Substitutions in a minibinder against a Coxiella GGDEF domain-containing protein

A phenylalanine on a β-strand lay at the centre of the site on this Coxiella GGDEF domain-containing protein, with hydrophobic side chains around it and acidic ones to one side. The 82-residue minibinder covered the site with its first helix, a short strand and adjoining loops. All structures were models, and all effects on binding were computed estimates that have not been tested by experiment.

Target sequence: MSVFLLDLNNFKAVNDNYGHRAGDQLLKKTTHRITSSARKRDLFFRIEGDEFLYLAFHDDASSIKEAEQSLLKKLESILRELEPKTGHFSIGYQTGPIKDIKMLISKADEAMYIDKQRSKSIY

Starting binder sequence: MRRHRSRREERRRRRRLDTIVDIAEILEDPDLTPDEKDEKLFEKAKKAKELGVPLYGNVESIPSSKGEPRKKLLAFLKKNFQ

Computed backbone of the complex, before any changes:
């Protein structure tokens, strides 16, 4: 399986600048775009207001890396489409056995933090 | 940063993640029948509502028993998360 953690880095700023209704609409649009493109077996959750968890289940071990990277590119494309309103986003991900899902989430969380720091360095 | 959350927010986030983990493990358990999965998912959906975890659309697409456990689960999700 693959675990993707997503963070809408500037969600607070959207609320502060455009109001909570605008922030709620951004969350609904983000959720809709991701769920409408999700594979039938995949799961998508909101953990906190601006944090999301995407769980991908893979059937073929020989193509897991291709499936992981294809999903990463899809998620990045969706979040970039929304970026003028979200600001910048961060993604962390990890692939491994489902029996290790807690460790995969922990590794994805570390990766998301690193990605968040690199985005700040660029700007 | 991740450490801008309060202790209460961290505990809530952890409980939400644990519930999501439970849902994923139920769905992927090869030893559970579709009815057993739907019964266990109903219990986790009640916990998810208590914790304020929005369950987005994918749960409804899961293969089902079409029996009473599935009907209870879908009715609960419609009332509480849609």
């Amino acid at each position: 399986m693959s675990v993707f953690l997503l963070d809408l880095n500037n969600f607070k700023a959207v609320n502060d600048n455009y109001g909570h209704r605008a922030g709620d609409q951004l969350l609904k649009k983000t959720t809709h775009r991701i769920t409408s493109s999700a594979r039938k077996r995949d799961l998508f959750f909101r953990i906190e207001g601006d944090e999301f968890l995407y769980l991908a289940f893979h059937d073929d071990a020989s193509s897991i890396k291709e499936a992981e990277q294809s999903l990463l590119k899809k998620l990045e494309s969706i979040l970039r489409e929304l970026e003028p309103k979200t600001g910048h986003f961060s993604i962390g991900y990890q692939t491994g056995p489902i029996k290790d899902i807690k460790m995969l989430i922990s590794k994805a969380d570390e990766a998301m933090y690193i990605d968040k720091q690199r985005s700040k360095s660029i700007y | 940063m991740r450490r801008h959350r309060s202790r209460r927010e961290e505990r809530r986030r952890r409980r939400r993640l644990d519930t999501i983990v439970d849902i994923a493990e139920i769905l992927e358990d090869p030893d559970l029948t579709p009815d057993e999965k739907d019964e266990k998912l109903f219990e986790k959906a009640k916990k998810a509502k208590e914790l304020g975890v929005p369950l987005y659309g994918n749960v409804e697409s899961i293969p089902s028993s079409k029996g009473e456990p599935r009907k209870k689960l879908l009715a609960f999700l419609k009332k509480n998360f849609q």

Each step made substitutions in the binder and was compared with the template, the best design up to that point.

Step 1. The binder's Arg13 and Glu28, both in the first helix, were changed to Leu. Arg13 had packed against the target's Ile47 and formed salt bridges with Glu51 and Asp109, while Glu28 had paired with Arg41 and lain against Phe57 and Ile98. The modelled interaction became much weaker. Leu28 kept the hydrophobic contacts, but Leu13 only grazed the target. Losing the charge pairs probably accounted for the decline, although the two positions could not be separated.

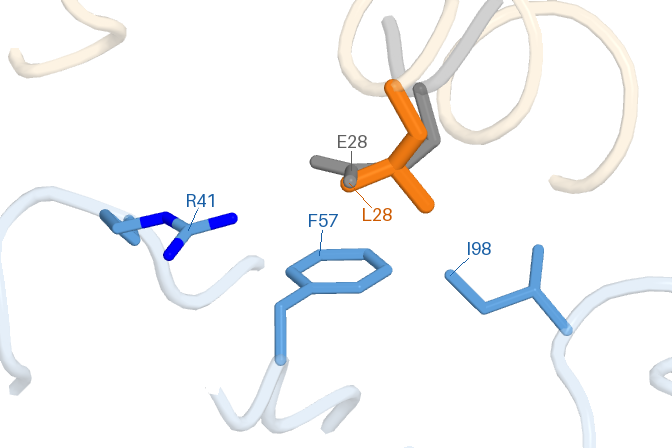
Glu28 to Leu is shown with the target's Arg41, Phe57 and Ile98, with the old side chain in gray, the new one in orange and target residues in blue. These views use one predicted model apiece and draw its polar contacts as dashes; the text goes by what most predictions agree on, which may be fewer bonds.

Step 2. The substitutions were Arg2 to Val in the N-terminal loop and Asp18 to Phe in the helix. Arg2 had engaged both the side chain and backbone of the target's Asp109 and rested on Tyr113; Asp18 had hardly reached Lys102. The pair was predicted to be harmful. Phe18 packed against Lys102, but Val2 retained only a faint contact with Tyr113. The added packing apparently did not repay the lost polar anchor.

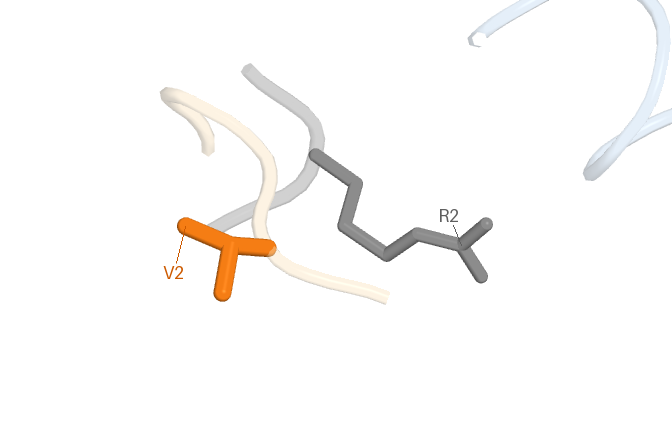
Arg2 to Val is shown with the old binder laid onto the new pose and no target residue near enough to draw.

Step 3. Arg13 to Pro, at the residue bridging the target's Glu51 and Asp109, was combined with Leu55 to Met and Tyr56 to Leu in the binder's strand. Leu55 had touched the target's Phe45, and Tyr56 its Thr31 and Phe44. Predicted binding weakened. The pose shifted, with Met55 spreading over Thr31 and Phe44 through Arg46, and Leu56 meeting Phe45. The binder's Arg12 took over the acidic partners, but Arg2 and Arg5 lost their salt bridges. Proline, uncharged and poorly suited to a helix, may have contributed.

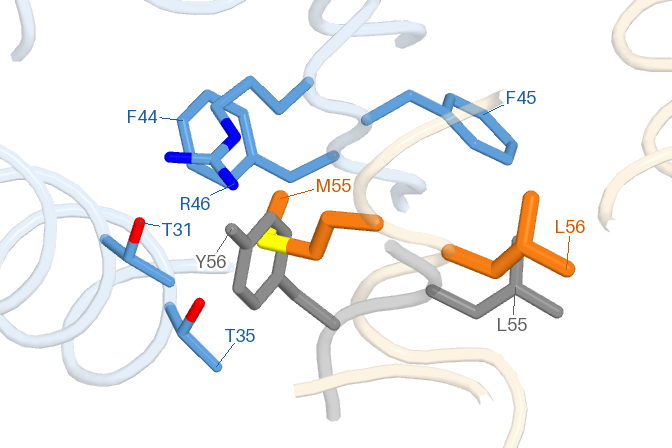
Leu55 to Met and Tyr56 to Leu are shown with the target's Thr31, Thr35, Phe44, Phe45 and Arg46.

Step 4. Arg13 to Pro recurred, with Val21 to Thr and Glu28 to Asp. Arg13 had held the acidic patch, Val21 had packed against the target's Ile101 and Lys102, and Glu28 had contacted Arg41, Phe57 and Ile98. A large loss in modelled binding followed. Thr21 kept its neighbours, whereas the shorter Asp28 held only Ile98. The pose again shifted and the salt bridges of Arg2 and Arg5 disappeared, suggesting that Pro13 unsettled this end of the binder.

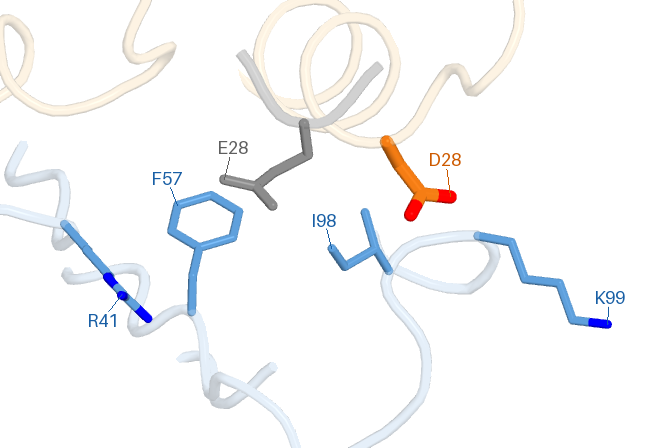
Glu28 to Asp is shown with the target's Arg41, Phe57, Ile98 and Lys99.

Step 5. Ile20 to Leu and Ala24 to Ile altered successive turns of the binder's helix. Ile20 had sat against the target's Phe45 and Leu53, and Ala24 against Phe57. The modelled interaction was weaker. Ile24 additionally reached the target's Leu55 and Ile101, but Leu20 lost Leu53. The binder's Leu27 also left Leu43, and its Glu9 came near the like-charged Glu48. The new shapes may have disturbed how the helix was seated.

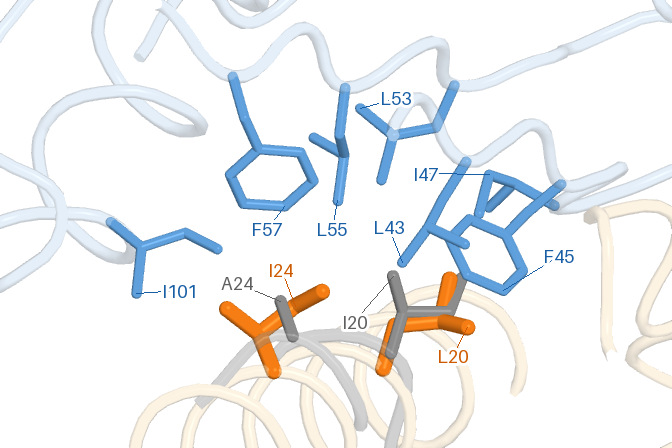
Ala24 to Ile and Ile20 to Leu are shown with the target's Leu43, Phe45, Ile47, Leu53, Leu55, Phe57 and Ile101.

Step 6. The binder's Glu28, paired with the target's Arg41, and Pro54, a strand residue resting on Arg46, were both changed to Arg. The combination was predicted to be helpful and became the template. Arg28 stayed against Phe57 and Ile98 and found a new salt bridge with Asp59. Arg54 formed a backbone hydrogen bond with the target's Arg46, despite their like charges. Unlike proline, arginine has a backbone NH to donate, so better strand pairing was a plausible cause, though neither substitution was tested alone.

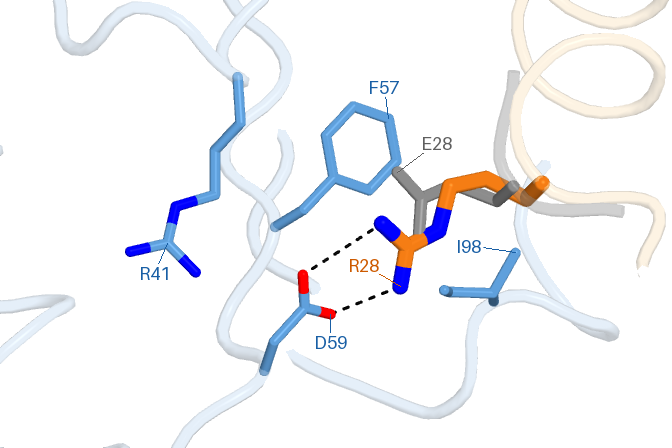
Glu28 to Arg is shown with the target's Arg41, Phe57, Asp59 and Ile98.

Step 7. Ile20 to His and Glu25 to Asp in the helix accompanied Asn58 to Tyr in the loop after the strand. The original residues had packed on the target's Phe45 and Leu53, brushed Ile101, and lain against Lys40, respectively. Predicted binding fell sharply. No reliable pose emerged, so new contacts could not be assigned. A polar ring at the hydrophobic position 20 was one likely cause.

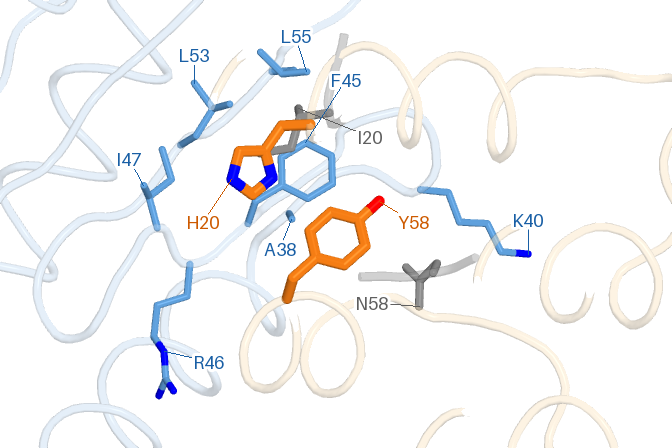
Ile20 to His and Asn58 to Tyr are shown with the target's Ala38, Lys40, Phe45, Arg46, Ile47, Leu53 and Leu55.

Step 8. Arg3 to Ser changed a loop residue with no lasting target contact, and Ile20 to Asn changed the partner of the target's Phe45 and Leu53. These were predicted to be very harmful. The binder again could not be placed with confidence. Asn20 was the likelier cause, since burying an amide among hydrophobic side chains sacrifices its hydrogen bonds to water.

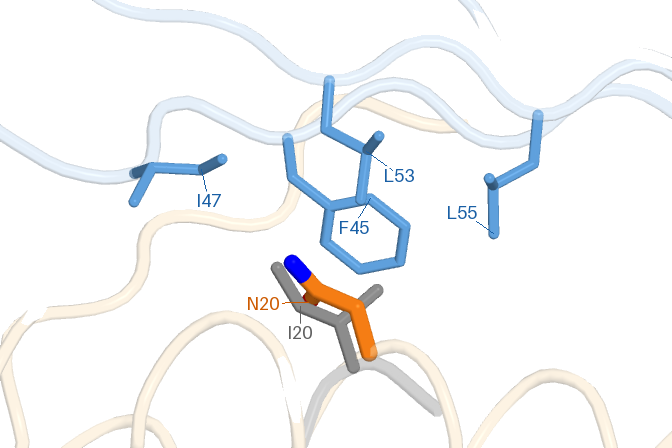
Ile20 to Asn is shown with the target's Phe45, Ile47, Leu53 and Leu55.

Step 9. The substitutions were Met1 to Phe and Ile20 to Trp. The terminal Met1 had packed against the target's Tyr113 and made a backbone hydrogen bond to it, while Ile20 had occupied the space by Phe45 and Leu53. The modelled interaction became far weaker, leaving the pose uncertain. Tryptophan was probably too bulky, suggesting that position 20 depended on fit as well as hydrophobicity.

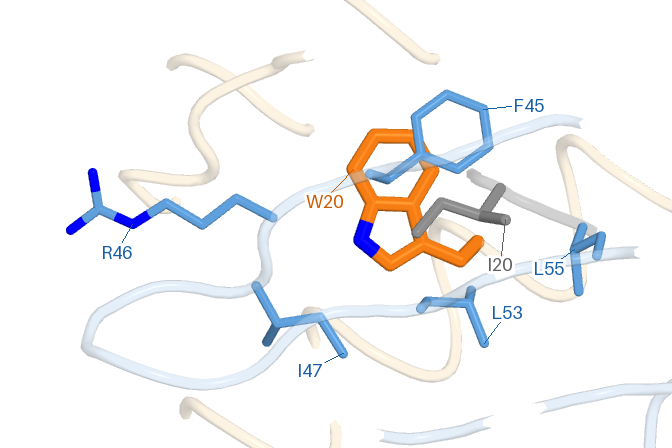
Ile20 to Trp is shown with the target's Phe45, Arg46, Ile47, Leu53 and Leu55.

Step 10. Met1 to Leu, beside the target's Tyr113, was joined by Arg54 to Lys and Tyr56 to Ala. Arg54 had paired with the target's Arg46; Tyr56 had covered Thr31, Phe44, Phe45 and Arg46 and bonded to the Phe44 backbone. The set was predicted to be harmful. Lys54 reproduced the arginine's contacts, Leu1 scarcely met Tyr113, and the binder's Arg28 lost Asp59. Ala56 kept the backbone bond but packed only against Phe44, so the missing ring plausibly contributed.

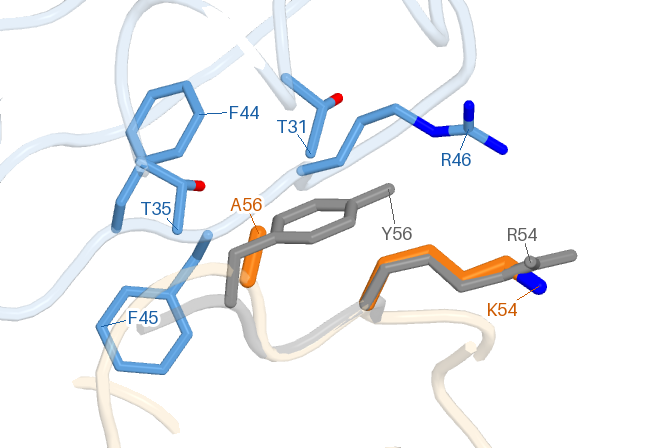
Tyr56 to Ala and Arg54 to Lys are shown with the target's Thr31, Thr35, Phe44, Phe45 and Arg46.

Step 11. Met1 to Gln, Arg5 to His and Arg16 to Leu were made together. Met1 had rested on the target's Tyr113, and Arg5 had only skimmed Glu51. Arg16, in the helix, had packed against Ile47, bonded to its backbone and paired with Glu48. Modelled binding dropped greatly. Gln1 and His5 made little or no steady contact, and Leu16 kept only the packing. The binder's Val53 and Tyr56 also lost Phe45. Removing the polar contacts of Arg16 was a likely cause.

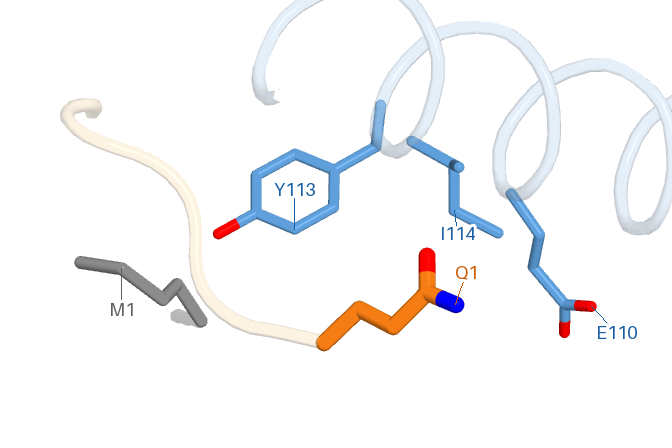
Met1 to Gln is shown, with the old binder laid onto the new pose, beside the target's Glu110, Tyr113 and Ile114.

Step 12. Ile20 to Val shortened the side chain facing the target's Phe45 and Leu53, and Tyr56 to Ile replaced the ring spanning Thr31 and Phe44 through Arg46. The result was a weaker modelled interaction. Val20 kept both partners, but Ile56 no longer reached Phe45, and the binder's Arg28 lost its salt bridge. The smaller side chains may have filled the interface less completely.

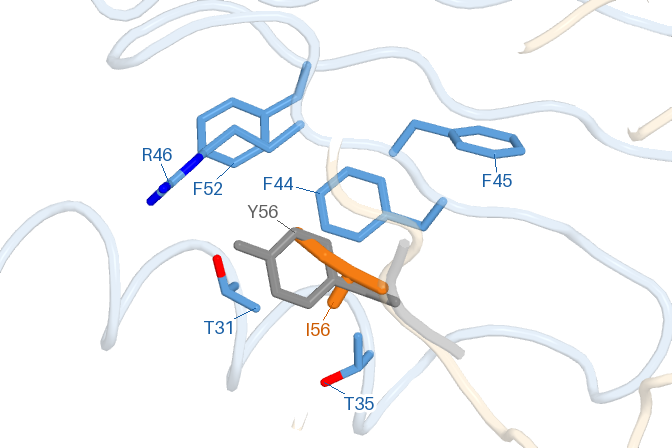
Tyr56 to Ile is shown with the target's Thr31, Thr35, Phe44, Phe45, Arg46 and Phe52.

Step 13. Glu25 to Asp in the helix came with Gly57 to Ala and Ser61 to Asp in the loop. Glu25 and Gly57 had lightly touched the target's Ile101 and Thr35, respectively, and Ser61 had packed against Lys40 and bonded to its backbone. Predicted binding declined. Asp25 changed little and Ala57 gained Leu43, but Asp61 lost the hydrogen bond without forming a salt bridge. The binder's Asn58 also left Lys40 and its Arg28 left Asp59, so the loop and its surroundings may have fitted less well.

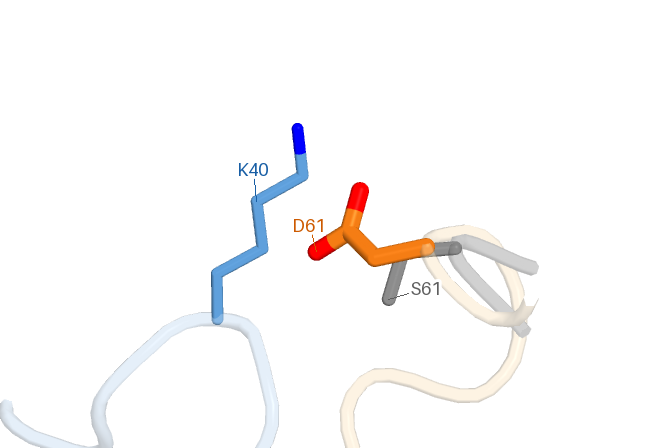
Ser61 to Asp is shown with the target's Lys40.

Step 14. The substitutions were Met1 to Gln, Arg28 to Lys and Leu55 to Tyr. Met1 had contacted the target's Tyr113, Arg28 its Phe57, Ile98 and Asp59, and Leu55 its Phe45. The modelled interaction grew stronger, and this design became the template. Tyr55 covered Leu43 as well as Phe45, and the binder's Arg13 replaced Arg16 as a partner of Glu48. Gln1 had no steady contact, and Lys28 kept the packing without the salt bridge. Broader aromatic coverage was a plausible, though not isolated, source of the gain.

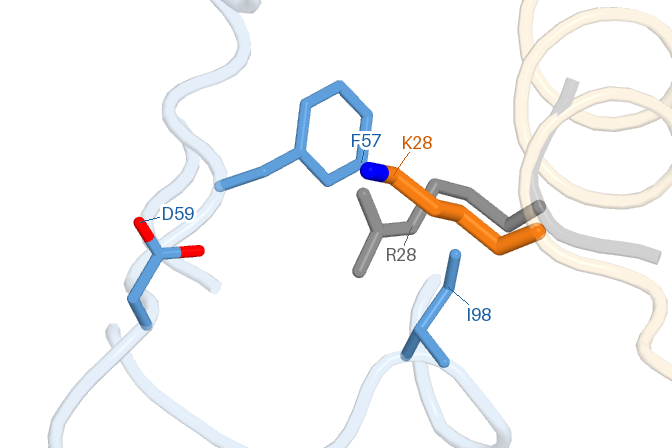
Arg28 to Lys is shown with the target's Phe57, Asp59 and Ile98.

Step 15. Lys28 to Arg reversed the change beside the target's Phe57 and Ile98, and Tyr56 to Gln replaced the ring over Thr31 and Phe44 through Arg46. Together they were predicted to be harmful. Arg28 recovered Asp59, while Gln56 kept the tyrosine's partners and added a hydrogen bond involving Thr35. These contacts did not explain the decline, though glutamine may have packed less effectively than a ring.

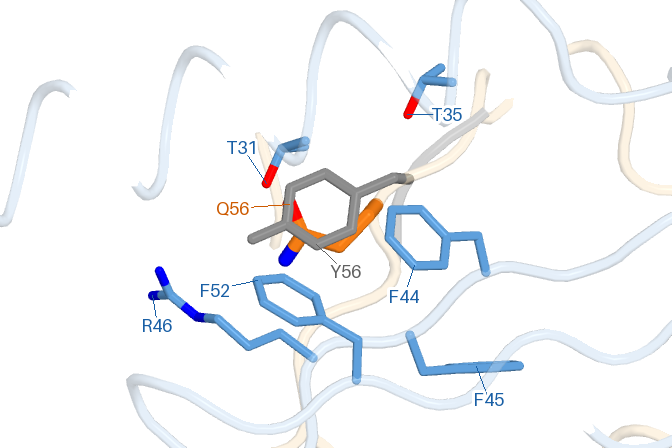
Tyr56 to Gln is shown with the target's Thr31, Thr35, Phe44, Phe45, Arg46 and Phe52.

Step 16. Tyr56 to Gln, at the same strand contacts, was paired with Ser61 to Gly, where the serine now only brushed the target's Lys40. Modelled binding was much weaker. Gln56 behaved as before, and Gly61 grazed Lys40 and Arg41. The binder's Arg5 and Arg13 lost Glu48, while Arg16 regained it. The contacts gave no clear reason for so large a decline; a more flexible loop may have compounded the loss of the ring.

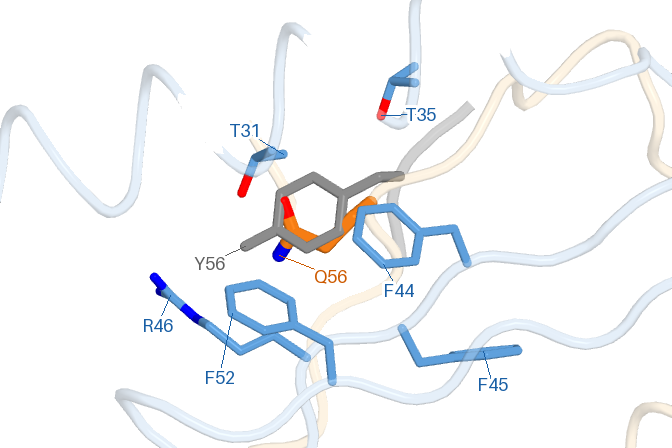
Tyr56 to Gln in this variant is shown with the target's Thr31, Thr35, Phe44, Phe45, Arg46 and Phe52.

The best design came from step 14 and differed from the start by Met1 to Gln, Glu28 to Lys, Pro54 to Arg and Leu55 to Tyr. Its interface was modelled with confidence, and its predicted binding was far stronger than that of the starting binder.

Final binder sequence: QRRHRSRREERRRRRRLDTIVDIAEILKDPDLTPDEKDEKLFEKAKKAKELGVRYYGNVESIPSSKGEPRKKLLAFLKKNFQ

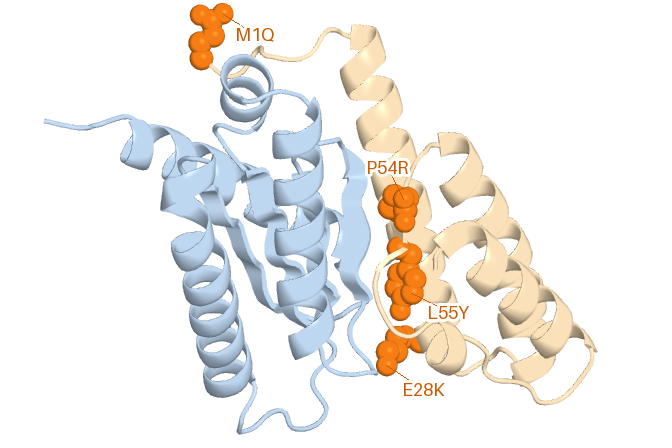
The final complex is shown with the target in pale blue, the binder in pale orange and side chains that differ from the start as orange spheres.

The predictions favored a snug aliphatic residue against the target's Phe45 and Leu53. Every variant replacing the binder's Ile20 fared worse, especially those with polar or bulky side chains, although each carried other substitutions. The binder's Leu17, Val21 and Leu27 extended this hydrophobic face, and position 28 suited a long side chain over the target's Phe57 and Ile98, with no apparent need for a salt bridge.

Along the target's Phe44 to Arg46, the models preferred a strand free to form backbone hydrogen bonds, with Arg rather than Pro at binder position 54 and tyrosines at 55 and 56. Near the target's Glu48, Glu51 and Asp109, they favored arginines at binder positions 2, 5 and 13, with Arg16 bonding to the Ile47 backbone. Removing these arginines, putting proline in the helix, or replacing Tyr56 or Ser61 consistently accompanied weaker predicted binding.